Designing a small binder for an SRPBCC domain protein

An exposed β-strand edge offers backbone hydrogen bonds to any strand that lines up with it, while the side chains around it ask for a particular match of size, polarity and charge. A binder has to satisfy both at once. That is the problem posed here by an SRPBCC domain-containing protein from Paenibacillaceae. All structures, and the effect of every sequence change, come from computer predictions rather than measurements.

Target sequence: MDVGQQYITSEGVSGEIRVVNQYQNIRLTWKNENWVKSSTLQIRTISNGSDKTTLSFHQENLPDINVREEMKMRWEETLNSLRTFI

Starting binder: QELEVKVVLPVPNNIIVRAEGLAEKLKKSGKGALRALGRRMKKYLRELKEKAGSDEELKRAIVLALAAEAAKFLAEEEEEEEEEEEEEEEQ

The 91-residue binder pairs its first strand with the target strand running from T53 to Q59. Its third helix lies across the target's sheet, and its first helix meets the target's C-terminal end. Below, residues belong to the binder unless marked as the target's. Each variant is built on the best design so far, called the working design.

1. The first variant is V7Q+P10Y+K51V+A67K. V7 in the strand rests against target L79 and R83, and A67 in the third helix against target L55 and F57, while P10 and K51 only graze the target. Grafting these substitutions onto the starting design is predicted to loosen its grip greatly, so they are dropped. No reliable bound arrangement emerges. Polar glutamine and charged lysine probably suit these largely nonpolar surroundings poorly, though any of the four changes could contribute.

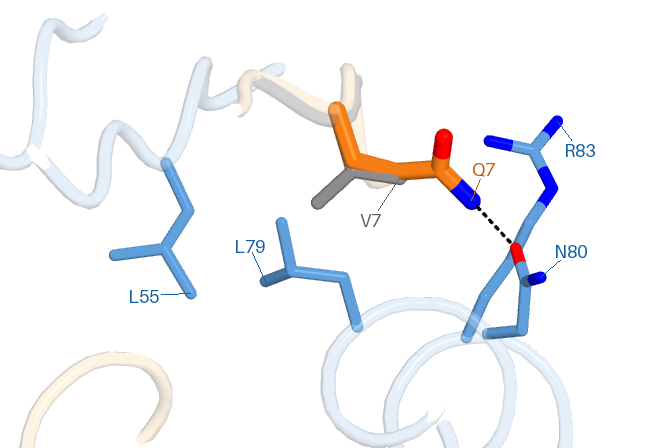
V7Q beside target L55, L79, N80 and R83, with the old side chain in gray, the new one in orange and target residues in blue. Throughout, dashed lines are the polar contacts of just the one model drawn; the discussion ignores those that don't recur across predictions.

2. Next comes E2K+E57Q. E2 lies close to the like-charged target E60, and E57 in the third helix leans on target Y23. The result is predicted to bind about as tightly as the working design, which stays in place. Both new residues keep the same neighbors. Removing a repulsion looks attractive on paper, but in this pairing it brings no evident benefit.

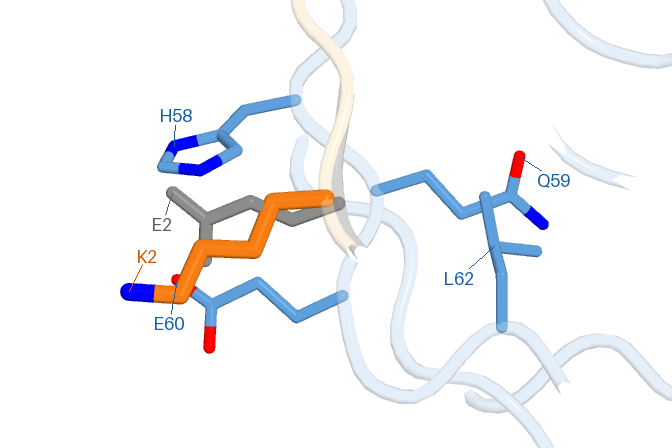
E2K with target H58, Q59, E60 and L62.

3. K59Y+A68L alters two positions in the third helix. K59 just brushes target S50, and A68 reaches only target M1. With both in place, the target is predicted to be engaged better, and this becomes the working design. L68 now touches target I17, I26, L28 and I43 as well as M1, whereas Y59 makes only glancing contacts. Leucine filling a hydrophobic hollow that alanine leaves empty is the likeliest explanation, although it is not tested alone.

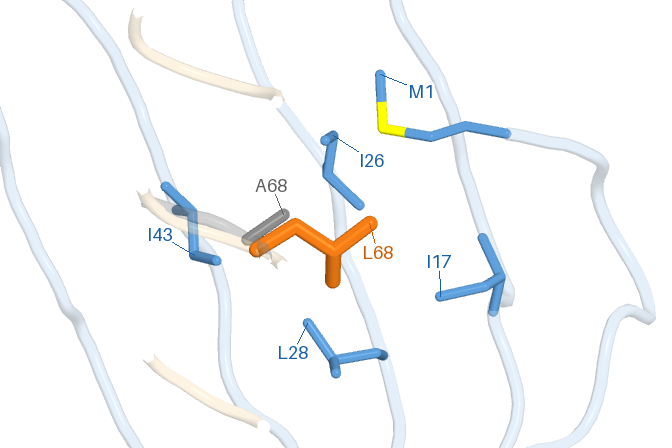
A68L with target M1, I17, I26, L28 and I43.

4. In E2S+A71P, the residues replaced are E2, next to target E60, and A71, which sits against target F57 and W75 and hydrogen-bonds through its backbone to target W30. Predicted affinity falls, and the variant is set aside. S2 still touches target E60, but P71 has no lasting contact, and L68 loses target I17 and L28. Proline lacks the amide hydrogen a helix needs, so it may distort this stretch.

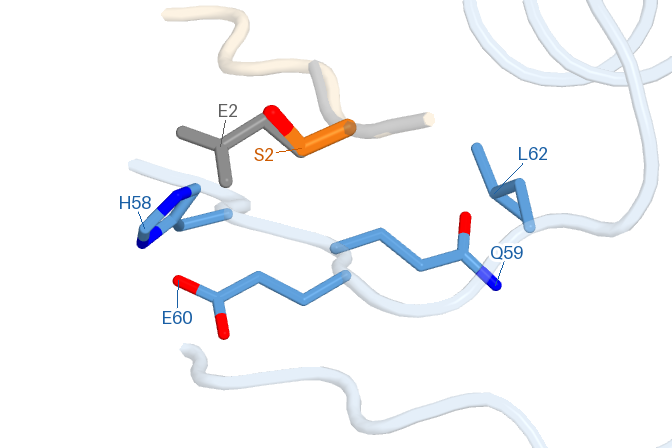
E2S with target H58, Q59, E60 and L62.

5. Now consider L3F+R18I+A67R+K72E. L3 nestles among target residues including L62, M71 and W75, and R18 hydrogen-bonds to the backbone of target I86. A67 touches target I43, L55 and F57, and K72 lies against target Y7. Applied to the working design, the set strongly disfavors predicted binding and is discarded. The binder shifts on the target. F3 keeps leucine's partners, I18 touches target I86 and E72 bonds to target S10, but R67 finds no stable contact. As in variant 1, a long, charged side chain at 67 is a plausible culprit.

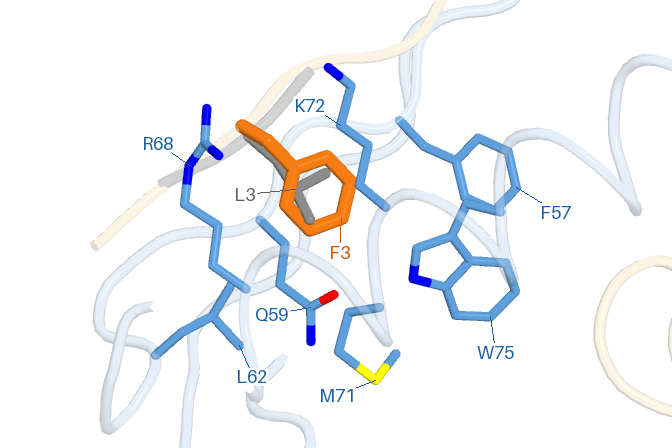
L3F with target F57, Q59, L62, R68, M71, K72 and W75.

6. L22I+K25S+E57L+R60N spans two helices. L22 and K25 both cover target F85, E57 touches target Y23, and R60 hydrogen-bonds to target Y23, T45 and S47. Adding these substitutions weakens the predicted grip severely, and the working design is retained. The complex cannot be placed with confidence, so there are no new contacts to read. Asparagine may be too short to maintain arginine's bonds, but the first helix has changed too.

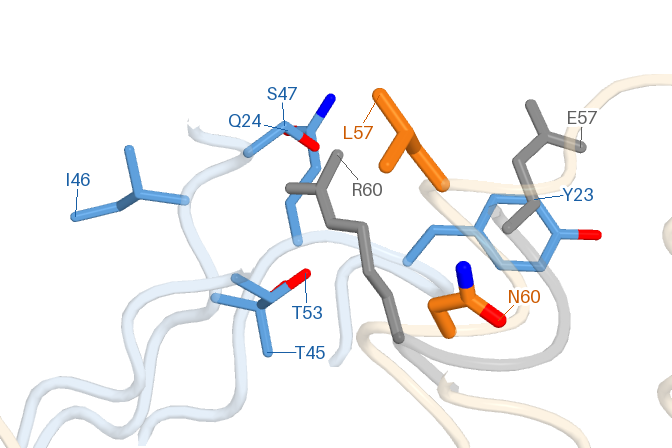
R60N and E57L, laid onto the earlier design's pose, with target Y23, Q24, T45, I46, S47 and T53.

7. V8E+V11T+E57Q+R60H involves the strand, the loop after it and the third helix. V8 touches target K52, V11 meets target D51 and K52, and E57 and R60 have the contacts just described. This variant is a tighter predicted binder and takes over as the working design. E8 forms a salt bridge with target K52, and T11 adds hydrogen bonds to target K52 and T53. H60 keeps bonds to target Y23, T45 and S47 while also packing against target I46, S47 and T53, and Q57 stays on target Y23. Better polar pairing probably helps, though the credit cannot be divided.

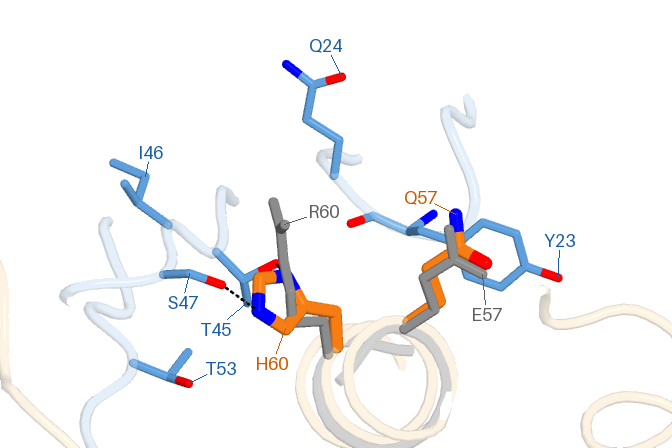
R60H and E57Q with target Y23, Q24, T45, I46, S47 and T53.

8. In K51N+V63I+F73L+E77K, only V63 starts with substantial contacts, to target T45 and L55. K51 and F73 skim the surface, and E77 has no regular partner. With these changes, the target is engaged about as well in the prediction, and the working design stands. I63 additionally reaches target I86, while the other three touch little or nothing. Small gains and losses elsewhere may cancel, and position 63 appears to tolerate a slightly larger side chain.

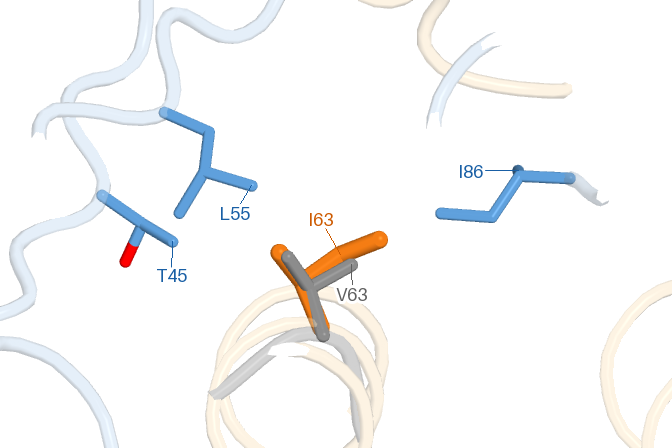
V63I with target T45, L55 and I86.

9. E8V+A67G+K72E+F73L replaces the salt-bridge partner of target K52, the alanine against target I43, L55 and F57, the lysine on target Y7 and a peripheral phenylalanine. Modelled affinity drops, so none of this is kept. V8 touches target K52 without a charge pair, G67 makes only faint contact, E72 remains on target Y7, and L73 has no steady partner. The missing salt bridge and the charge reversal at 72 are both candidate causes.

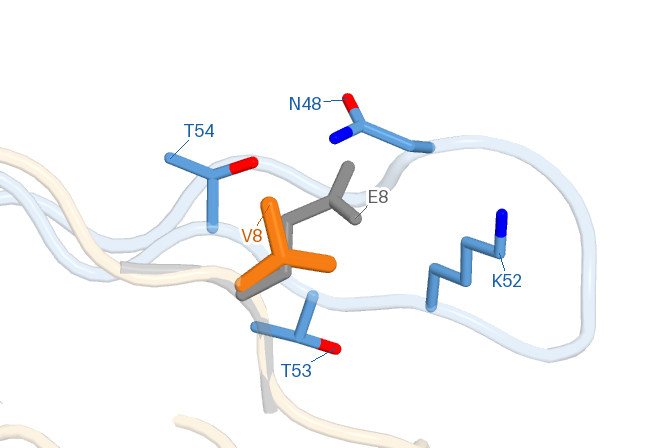
E8V with target N48, K52, T53 and T54.

10. Q1N+L3A+A67G+E79A shortens four side chains. Q1 touches target L62, D64, I65 and R68, and L3 has broad contacts that include target M71 and W75. A67 sits on the target's sheet, and E79 has no consistent partner. The combination is predicted to favor binding and becomes the working design. N1 and A3 keep their backbone hydrogen bonds but pack less, G67 hardly touches, and A79 remains free. Elsewhere, Y44 gains target M1 and Q22. The contacts do not readily explain the gain, although smaller residues may let the binder settle differently. Evidently glycine at 67 does not always bring a loss.

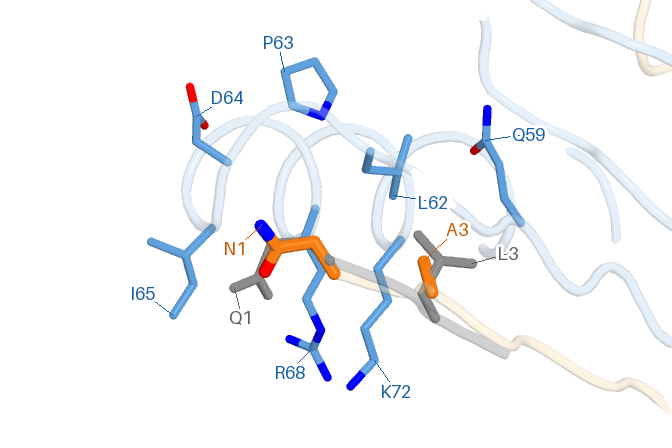
Q1N and L3A with target Q59, L62, P63, D64, I65, R68 and K72.

11. Next is A3L+K25F+H60R+K72E. A3 touches target K72, K25 covers target F85, H60 bonds to target Y23, T45 and S47, and the binder's own K72 rests on target Y7. Grafting on these four loosens the predicted grip sharply, and they are rejected. L3 recovers its broad packing, yet F25, R60 and E72 all lack stable contacts. Restoring one patch apparently cannot make up for losses at three others.

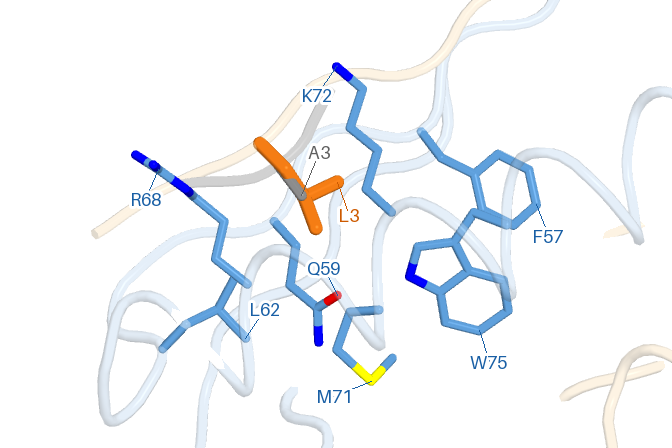
A3L with target F57, Q59, L62, R68, M71, K72 and W75.

12. E50K+K51E swaps adjacent charges in the second helix. E50 has no persistent target contact, and K51 lightly touches target Y23. The resulting binder is predicted to be tighter and is carried forward. K50 remains out of contact, E51 grazes target Q22 and Y23, and A65 picks up target M1. These contacts explain little. Since net charge is unchanged, the benefit may come from local electrostatics or the way the helices sit together.

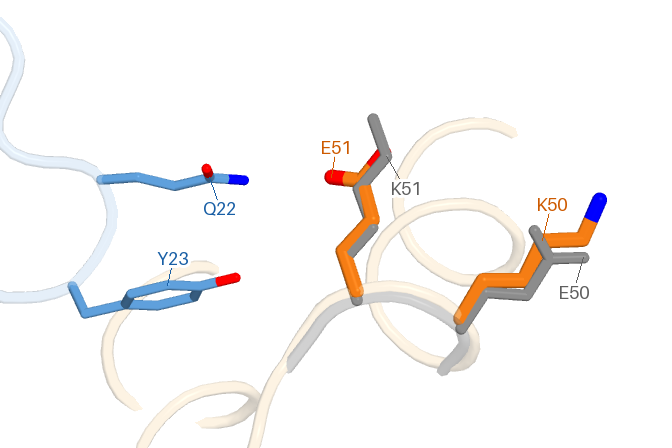
K51E and E50K with target Q22 and Y23.

13. K72E+A79E puts two acidic residues in the third helix, where K72 touches target Y7 and A79 now touches target S10. Predicted engagement is far worse, and the working design is unchanged. E72 still meets target Y7, but E79 loses its contact and A65 leaves target M1. Added negative charge may be unwelcome near target E11 and the binder's own acidic tail. Every variant with K72E has lost ground, though always with other substitutions present.

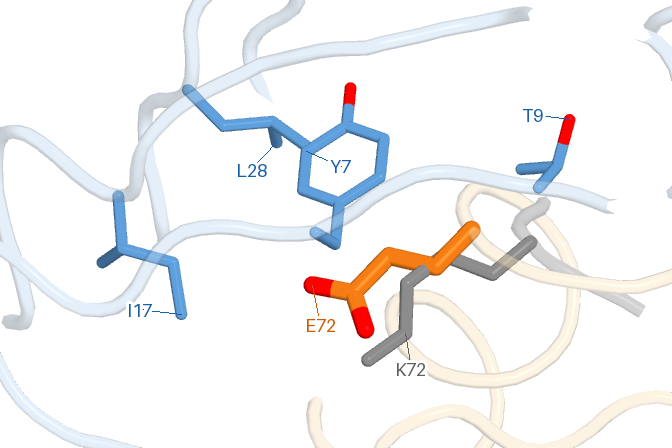
K72E with target Y7, T9, I17 and L28.

14. E2S+K6E changes the strand. E2 at this stage hydrogen-bonds to target H58, and K6 lies over target T54 and S56. Computed affinity falls steeply, and the pair is not adopted. S2 lacks the bond to target H58, while E6 keeps lysine's neighbors. Farther away, K25 and L26 lose target F85, and L22 loses target I86. Placing E6 between E4 and E8 may create repulsion along the strand, though the local contacts do not account for those distant losses.

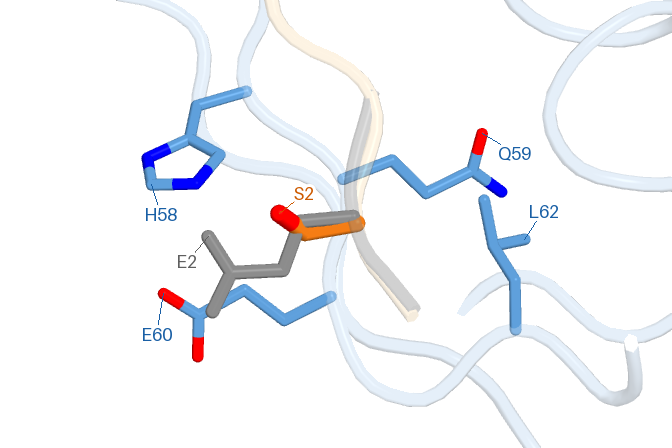
E2S with target H58, Q59, E60 and L62.

15. E2S+L68M combines the same change beside target H58 with replacement of the leucine against target M1, I26, L28 and I43. This disfavors binding in the prediction and is left behind. S2 again lacks the hydrogen bond, and M68 reaches target I17 but gives up target I43. Flexible methionine may fit the hollow less well than branched leucine, but E2S could equally be responsible.

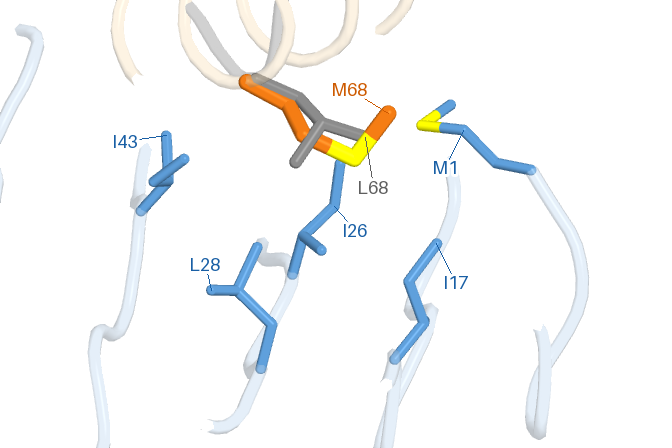
L68M with target M1, I17, I26, L28 and I43.

16. In K31F+A61D, K31 is a loop residue with no settled target contact, and A61 sits against target Y23. Introducing the pair greatly weakens the predicted grip, so the working design remains. F31 makes no lasting contact either. D61 gains hydrogen bonds to target Q22 and Y23, while A52 loses target Y23 and Y44 loses target M1. The new bonds may not repay the cost of crowding a charge into this spot, and an effect of F31 on the fold cannot be excluded.

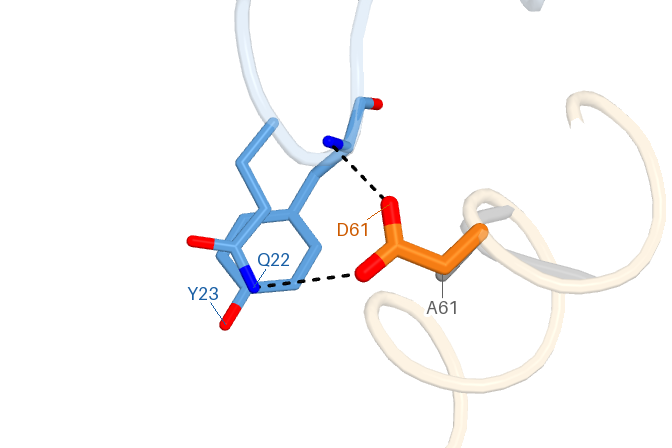
A61D with target Q22 and Y23.

17. E2S+A3P+H60R+L68M affects E2 at target H58, A3 paired with target Q59, H60 at target Y23, T45 and S47, and L68 in the hydrophobic hollow. The variant is a far looser predicted binder and is not kept. P3 retains backbone bonding to target Q59, but S2 makes only slight contact and N1 loses its bonds to target N61 and L62. R60 gives up the bond to target S47, and M68 loses target L28 and I43. Proline may fray the start of the strand, on top of poorer fits along the helix.

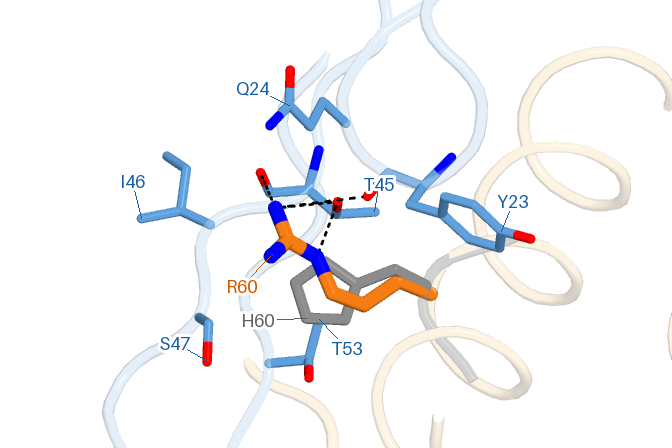
H60R with target Y23, Q24, T45, I46, S47 and T53.

The best design overall is variant 12, which carries the substitutions of variants 3, 7 and 10 as well as its own. It is predicted to bind far better than the starting design, with a confidently modelled interface.

Final binder: NEAEVKVELPTPNNIIVRAEGLAEKLKKSGKGALRALGRRMKKYLRELKKEAGSDEQLYHAIVLALGLEAAKFLAEEEAEEEEEEEEEEEQ

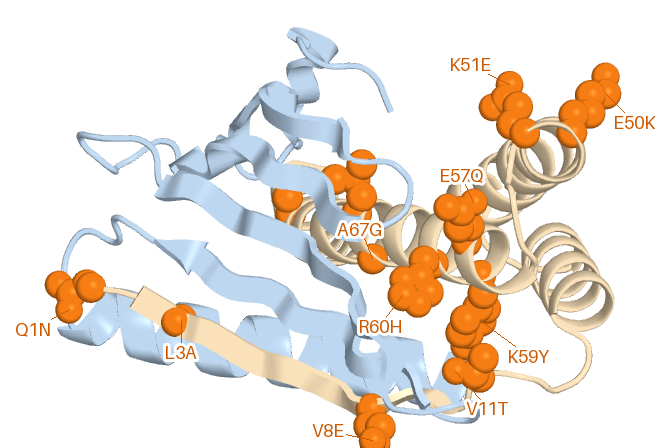
The whole final complex, with the target in pale blue, the binder in pale orange and side chains that differ from the start as orange spheres.

What does this target want? The predictions favor a strand that preserves backbone pairing through binder positions 1, 3, 5, 7, 9 and 11, with nonpolar side chains at 5, 7 and 9 and threonine at 11 for extra hydrogen bonds. Alanine suffices at 3. The best design has glutamate at 2 near target H58, lysine at 6, and glutamate at 8 beside target K52, although that salt bridge does not persist in the final model.

Along the third helix, the predictions favor histidine at 60 for target Y23, T45 and S47, aliphatic residues at 63 and 64, and leucine at 68 for the hydrophobic hollow. Small residues suit 61, 67 and 71, and lysine suits 72. L22, K25 and L26 cover target F85, while K50 with E51 helps for reasons that remain unclear. The predictions argue against long, charged side chains at 67, acidic residues at 6, 61 or 72, serine at 2, and proline at 3 or 71. Because every variant changes several residues, these preferences are inferred from combinations and are not isolated effects.